The target is a glyoxalase superfamily protein from Bacillales, possibly a single domain of it. The site is a set of strands bearing exposed aromatic and charged side chains, bordered by loops. The binder was a 120-residue nanobody (VHH), numbered sequentially rather than by an antibody scheme. All structures and binding outcomes here were computed, not measured.

Target sequence: MAQFEIAGTTPILRMYDEEATKQFYTEFLEFRMDWEHRYEPDLPLYMQVSSGGCILHLSGHFGDGTPGTAVRIGVRNTEAFHDMLAAKRYKHARPGYNREERSVTLHDPSGNLLRFYEEIES

Starting nanobody: QVQLQESGGGLVQPGGSLRLSCAASGSSVFFPYAGWYRQTPGNQRELVATISYNGYTNYADSLKGRFTISRENAENTVYLQMNSLKPEDTAIYYCKYDALLGRGIFATYWGQGTQVTVSS

Modelled complex:
């Protein structure tokens, strides 16, 4: 019997403002911009950002992603992650840290909800 | 239709160098990733290196420092510079391109393979 393995997931999130989204993910969150593409010169942007094992797609295309979509993102040492964010003078309000949950919750510029939670090392 | 042309393989002595290249031609398809894999008889293909369109690289741990991947986006060509070659590097080397066909839709193209033989 053939075996299979589900190897991961890549969320596709809706993007309304390309510049604001690039600044949020790369400058604020310090994610890596892996690539970006327009299928035709006048079509919306589609791009990939990543940090460690977290890979996200961001799509300007109508029909990709639902407004208000939430993703949970595991972080080893969420307090250090929050400290990095809090030290920045980004144009959005400084994010709060939930000490009880050990988490940081952010909205990106397009209204997607990012819930950064403490991942226990196995 | 995407067509891949590999070149640069051959016979080389231990400690020598080779540069592999793989050009992708055909339609105006976007390739977010390109890479090199290798395979010995009776074994699975193993990763050698990948490179993203923006130049981010990933190497198999055992090969760091000896092999360098690069790409020329204007010509859709990926290169593998292999230095300090050892007999255990003998394998068929395959280039791989990942094309973005639609939003979240990828297709993989493999080259036919080029033989690299490291022998005294």
């Amino acid at each position: 019997m053939a075996q299979f393995e589900i190897a991961g997931t890549t969320p596709i999130l809706r993007m309304y403002d390309e510049e604001a989204t690039k600044q949020f993910y790369t400058e604020f969150l310090e994610f890596r911009m892996d690539w970006e593409h327009r299928y035709e010169p006048d079509l919306p942007l589609y791009m990939q950002v990543s940090s460690g094992g977290c890979i996200l797609h961001l799509s300007g295309h109508f029909g990709d992603g639902t407004p208000g979509t939430a993703v949970r993102i595991g972080v080893r040492n969420t307090e250090a992650f929050h400290d990095m964010l809090a030290a920045k003078r980004y144009k959005h309000a400084r994010p709060g840290y939930n000490r009880e949950e050990r988490s940081v919750t952010l909205h990106d510029p397009s209204g997607n909800l990012l819930r950064f939670y403490e991942e226990i090392e196995s | 239709q995407v067509q891949l042309q590999e070149s640069g393989g051959g016979l080389v002595q231990p400690g020598g160098s080779l540069r592999l290249s793989c050009a992708a031609s055909g339609s105006s398809v976007f390739f977010p990733y390109a890479g090199w894999y290798r395979q010995t008889p009776g074994n699975q293909r193993e990763l050698v290196a990948t490179i993203s369109y923006n130049g981010y690289t990933n190497y198999a741990d055992s090969l760091k420092g000896r092999f360098t991947i690069s790409r020329e986006n204007a010509e859709n060509t990926v290169y593998l510079q292999m230095n300090s070659l050892k007999p255990e590097d003998t394998a068929i080397y395959y280039c791989k391109y990942d094309a973005l066909l639609g939003r979240g839709i990828f297709a993989t193209y493999w080259g036919q393979g080029t033989q690299v033989t490291v022998s005294s």

Each trial mutated the incumbent, the best design so far, beginning with this nanobody. Residues belong to the binder unless identified as the target's.

## Trial 1: Y56D + R103K

Y56 in CDR2 packed against target R32 and D34. R103 in CDR3 lay against target Y46 and H61 and formed a salt bridge with target D64. The variant was predicted to bind more loosely than the incumbent and had no reliable pose. Lysine keeps the charge but lacks arginine's flat tip, and aspartate may have been repelled by target D34.

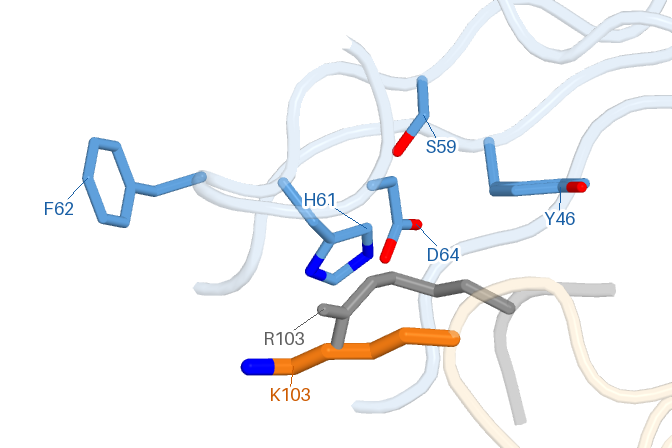
R103K near target Y46, H61 and D64, with the old side chain gray, the new one orange and the target blue. Dashes in these pictures mark polar contacts in a single prediction; the discussion ignores those that don't recur across predictions.

## Trial 2: F30L + S52R + Y56R

F30 in CDR1 rested on target W35 and H37. In CDR2, S52 hydrogen-bonded to the backbone of target D34, and Y56 covered target R32 and D34. The predicted effect on binding was negative, and the placement uncertain. Arginine may have been too long for a position so near the target backbone.

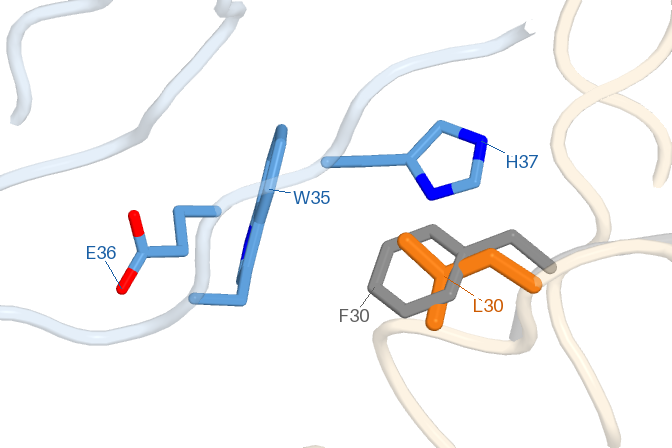
F30L, overlaid on the incumbent's pose, near target W35 and H37.

## Trial 3: F30D + Y56W + R103Y

The original side chains touched target W35 and H37 (F30), R32 and D34 (Y56), and Y46, H61 and D64 (R103). The combination was modelled as destabilizing for binding, and no trustworthy pose emerged. It put a charge against aromatic rings and gave up the salt bridge, either of which could have been costly.

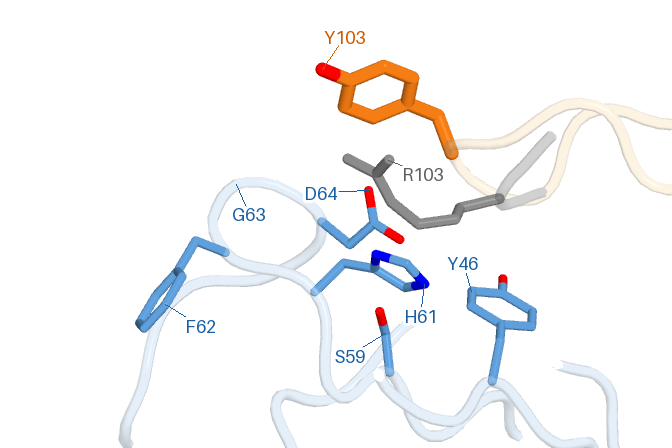
R103Y near target Y46, H61 and D64.

## Trial 4: N54S + R103Q

N54 in CDR2 hydrogen-bonded to the backbone of target M33 and packed on target D34, while R103 paired with target D64. This variant was the weaker predicted binder. Its position was unresolved, so contacts offered no explanation.

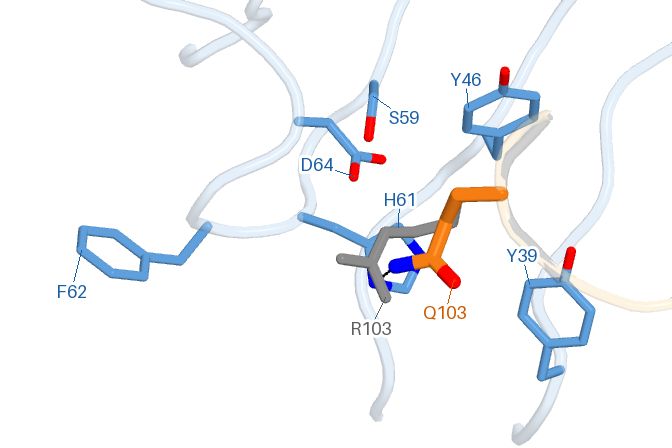
R103Q near target Y46, H61 and D64.

## Trial 5: F30L + R103K

These conservative swaps replaced the ring on target W35 and H37 and the arginine beside target Y46, H61 and D64. Predicted binding was worse than the incumbent's, with no dependable pose. Both mutations removed flat groups, suggesting that hydrophobicity and charge alone were not enough.

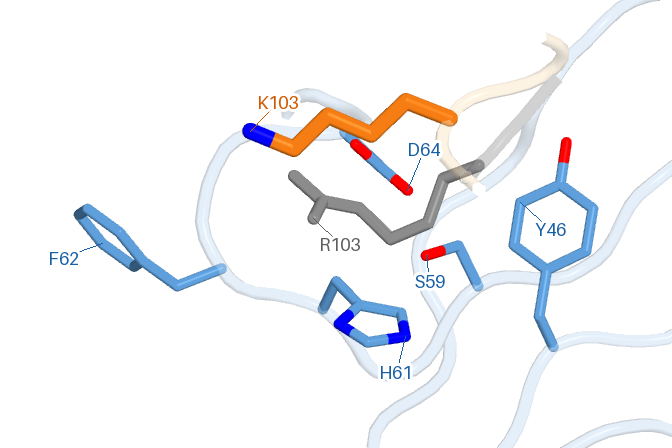
R103K beside target Y46, H61 and D64.

## Trial 6: F30G + G104N

F30 packed on target W35 and H37, and the backbone of G104 in CDR3 hydrogen-bonded to target Y46. The result was a looser predicted binder that could not be placed with confidence. Removing the ring at position 30 entirely was a plausible cause, though the asparagine may have contributed.

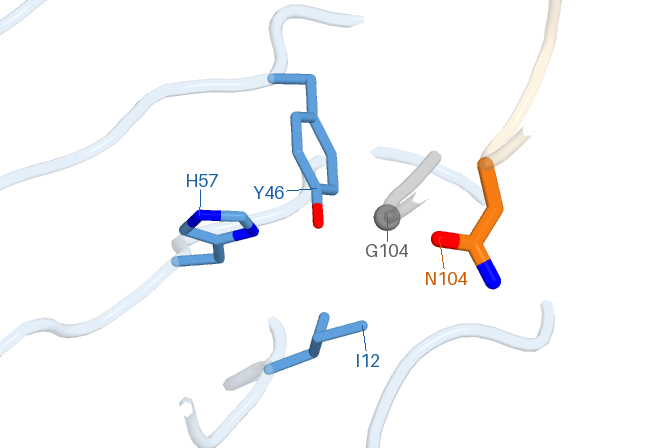
G104N, overlaid on the incumbent's pose, near target I12, Y46 and H57.

## Trial 7: S52T + R103H

S52 bonded to the backbone of target D34, and R103 touched target Y46, H61 and D64. The computed effect on binding was positive, and the variant became the incumbent.

T52 kept the hydrogen bond and added packing on target D34, which Y56 no longer touched. H103 retained arginine's packing partners and replaced the salt bridge with a hydrogen bond to target D64. It also reached target Y39, through packing and a backbone hydrogen bond. A compact, polar ring probably suited this aromatic and acidic patch, although the two mutations were not tested separately.

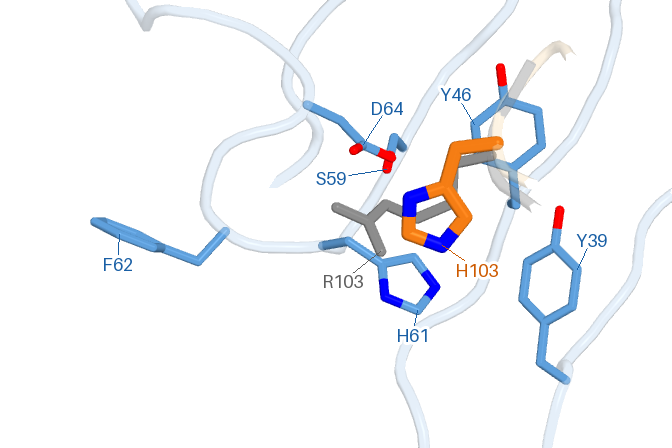
R103H among target Y39, Y46, H61 and D64.

## Trial 8: H103Q + F106T

H103 sat among target Y39, Y46, H61 and D64, and F106 in CDR3 had packed on target W35 and H57. The pair was predicted to destabilize binding and yielded no clear pose. Glutamine can hydrogen-bond much as histidine does, so the loss of one or both rings may have mattered.

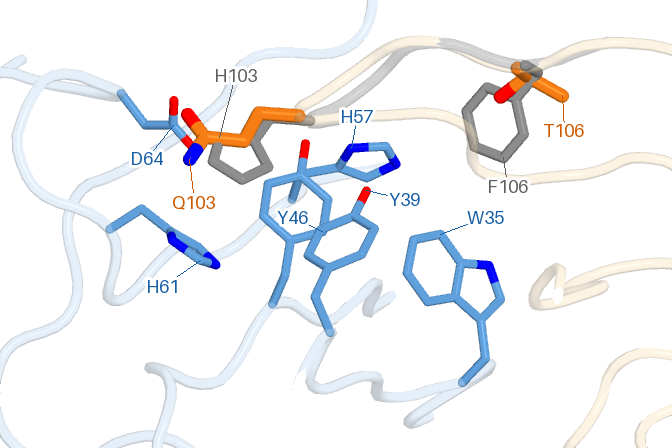
H103Q and F106T near target W35, Y39, Y46, H57 and D64.

## Trial 9: V29L + Y33T + G104S

In CDR1, V29 had no consistent target contact, while Y33 packed on target W35 and hydrogen-bonded to target Q48. The G104 backbone bonded to target Y46. The variant was the stronger predicted binder, and all three mutations were carried forward.

L29 still made no lasting contact, T33 only grazed target W35, and S104 packed on target Y46 in place of the hydrogen bond. These contacts did not readily explain the gain, but Y33's interactions were evidently dispensable in this combination.

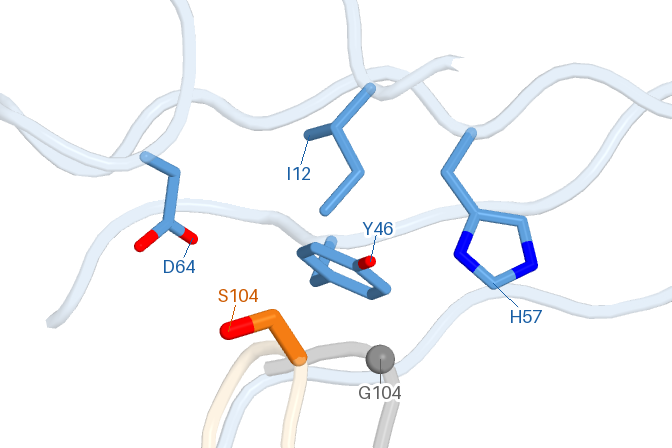
G104S near target I12, Y46 and D64.

## Trial 10: P32R + F106L

P32 in CDR1 lay against target W35, and F106 against target W35, Y46 and H57. Modelled binding was far worse than the incumbent's, and the pose was unreliable. Trading a rigid proline for a long, charged residue may have unsettled CDR1, while leucine offered less flat surface to the target's rings.

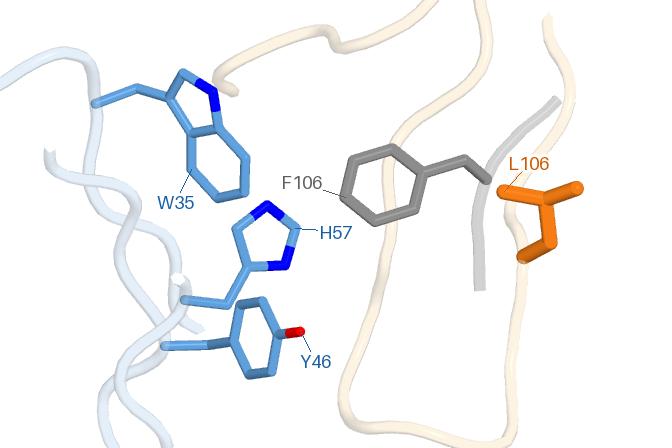
F106L near target W35, Y46 and H57.

## Trial 11: F30Y + T52R

F30 covered target W35 and H37, and T52 packed on target D34 and bonded to its backbone. The variant was expected to bind much more loosely, with no convincing placement. As in trial 2, arginine probably did not fit where a small hydroxyl residue met the strand, despite the nearby negative charge.

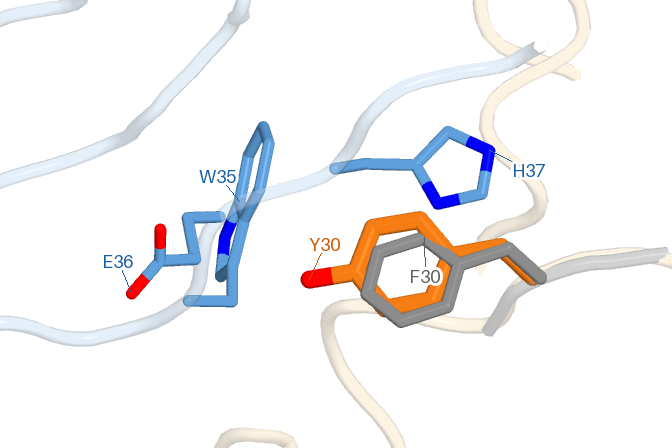
F30Y, overlaid on the incumbent's pose, near target W35, E36 and H37.

## Trial 12: S104F + T108Y

S104 touched target Y46, while T108 in CDR3 had no persistent target contact. The predicted effect on binding was favorable, and this variant took over as the incumbent.

F104 packed on target I12, Y46 and D64, whereas Y108 made no regular contact. N58 gained a hydrogen bond to target R32 and H103 gained one to target Y39, while F106 drew away from target H57. Covering the nonpolar surface of target I12 and Y46 was the likeliest benefit, though an indirect role for Y108 remained possible.

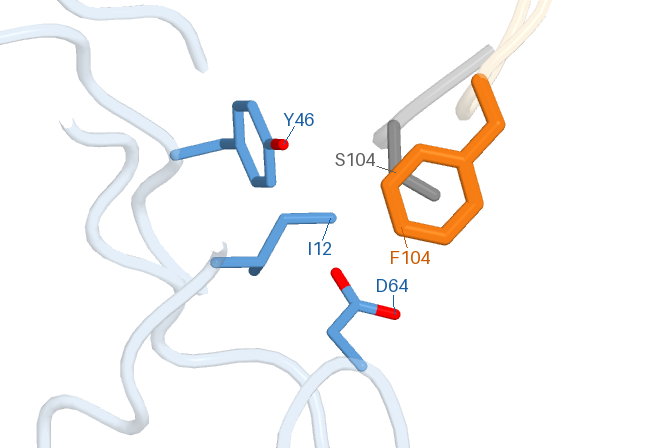
S104F near target I12, Y46 and D64.

## Trial 13: F104G + F106R

F104 spanned target I12, Y46 and D64, and F106 only brushed target H57. The change was computed to be strongly destabilizing for binding.

G104 scarcely reached target Y46, and R106 made only glancing contact with target Q48. H103 lost its hold on target Y39, and N58 its bond to target R32. The vacated hydrophobic patch probably explained much of the drop, though the new charge may have added to it.

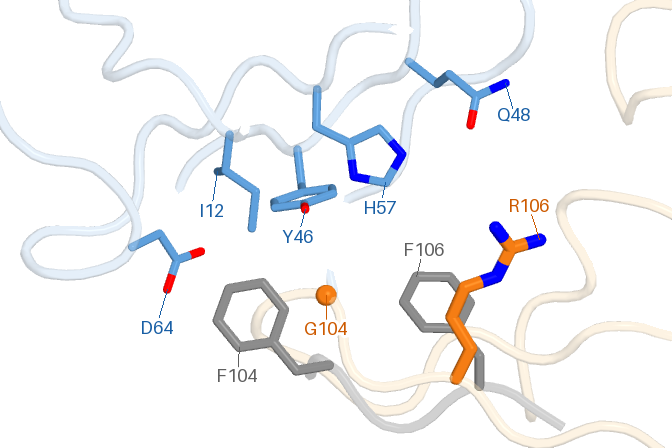
F104G and F106R near target I12, Y46, Q48, H57 and D64.

## Trial 14: F30Y + H103L

F30 packed on target W35 and H37. H103 hydrogen-bonded to target Y39 and D64 and also touched target Y46 and H61. The variant was by far the weaker predicted binder.

Y30 kept the packing and added contact with target E36, including a hydrogen bond to its backbone. L103 touched only target Y39 and H61, without hydrogen bonds, and N58 lost its bond to target R32. This pointed to leucine, whose nonpolar side chain could not partner target D64, but tyrosine was not cleared.

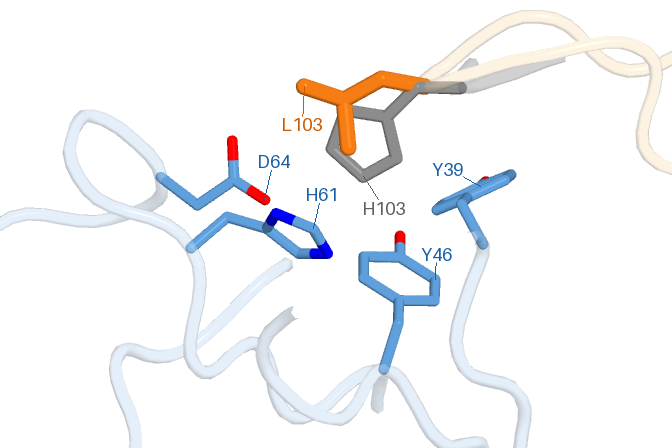
H103L near target Y39, Y46, H61 and D64.

## Trial 15: N54S + F104Y

N54 hydrogen-bonded to the backbone of target M33 and D34 and packed on the latter. F104 contacted target I12, Y46 and D64. Predicted binding fell far below the incumbent's.

S54 preserved those interactions and added a bond to the backbone of target D34, and F106 regained target H57. However, Y104 lost target Y46, H103 lost target Y39, and N58 lost target R32. The extra hydroxyl may have displaced the ring and shifted CDR3, although serine could also have been a cost.

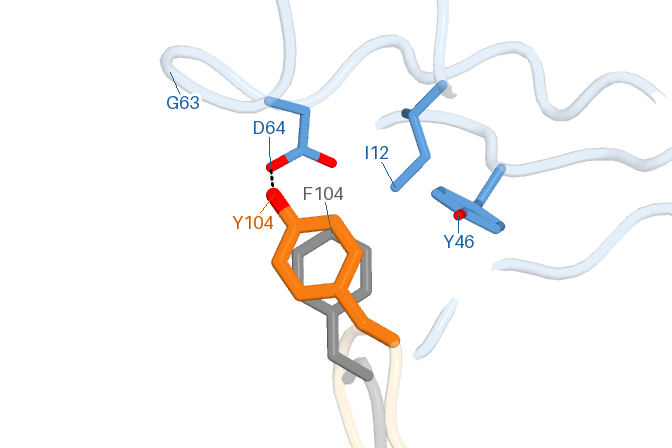
F104Y near target I12, Y46 and D64.

## Trial 16: T52K + N54K

Both original residues packed on target D34 and hydrogen-bonded to the backbone of its strand. The variant was predicted to be a much looser binder, and no firm pose was found. Long lysines probably disrupted this close fit by more than attraction to the aspartate could repay.

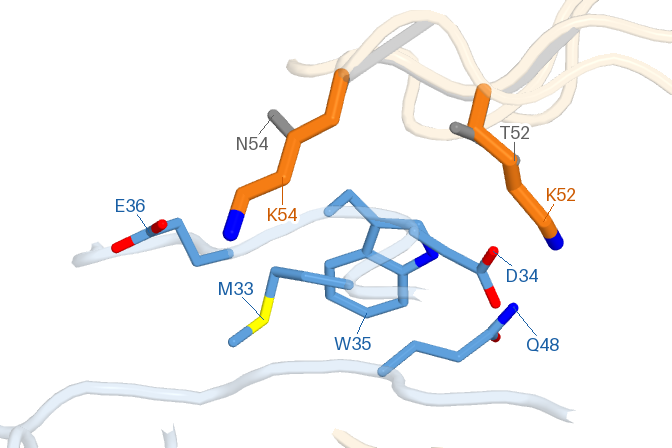
T52K and N54K, overlaid on the incumbent's pose, near target M33, D34 and W35.

## Final design and target preferences

The best design came from trial 12 and carried V29L + Y33T + S52T + R103H + G104F + T108Y. It was predicted to bind far better than the starting nanobody, with moderate confidence in the interface.

Final nanobody: QVQLQESGGGLVQPGGSLRLSCAASGSSLFFPTAGWYRQTPGNQRELVATITYNGYTNYADSLKGRFTISRENAENTVYLQMNSLKPEDTAIYYCKYDALLGHFIFAYYWGQGTQVTVSS

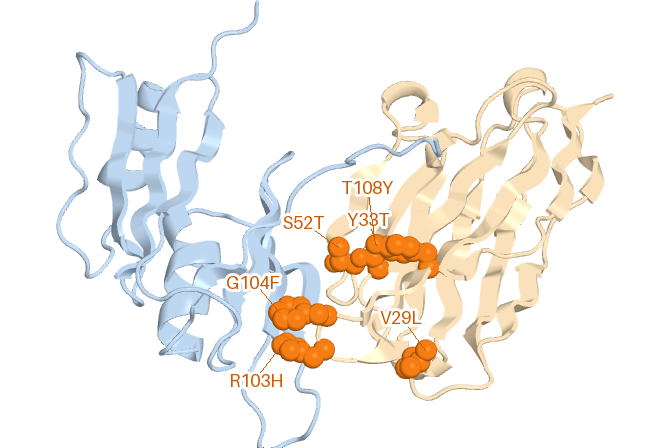
The final complex, with the target pale blue, the binder pale orange and side chains that differ from the start as orange spheres.

Mutations were always tested together, so preferences at single positions are inferences. In CDR3, the predictions favored a small polar ring at H103, packing among target Y39, Y46 and H61 and hydrogen-bonding to target Y39 and D64. Beside it they favored a nonpolar ring, F104, over target I12 and Y46. F30 and P32 supplied aromatic and rigid surfaces against target W35, with F30 and L100 covering target H37.

In CDR2, the predictions favored short polar residues, T52 and N54, against the backbone of target M33 and D34. Y56, the T57 backbone and N58 engaged target R32.

They disfavored variants with long cations at positions 52 or 54, leucine or glutamine at 103, or glycine or tyrosine in place of F104. Every variant replacing F30, P32, N54, Y56 or F106 also fared worse, even though F106 made little final contact. Overall, close packing and well-placed hydrogen bonds appeared to suit this target better than added charge.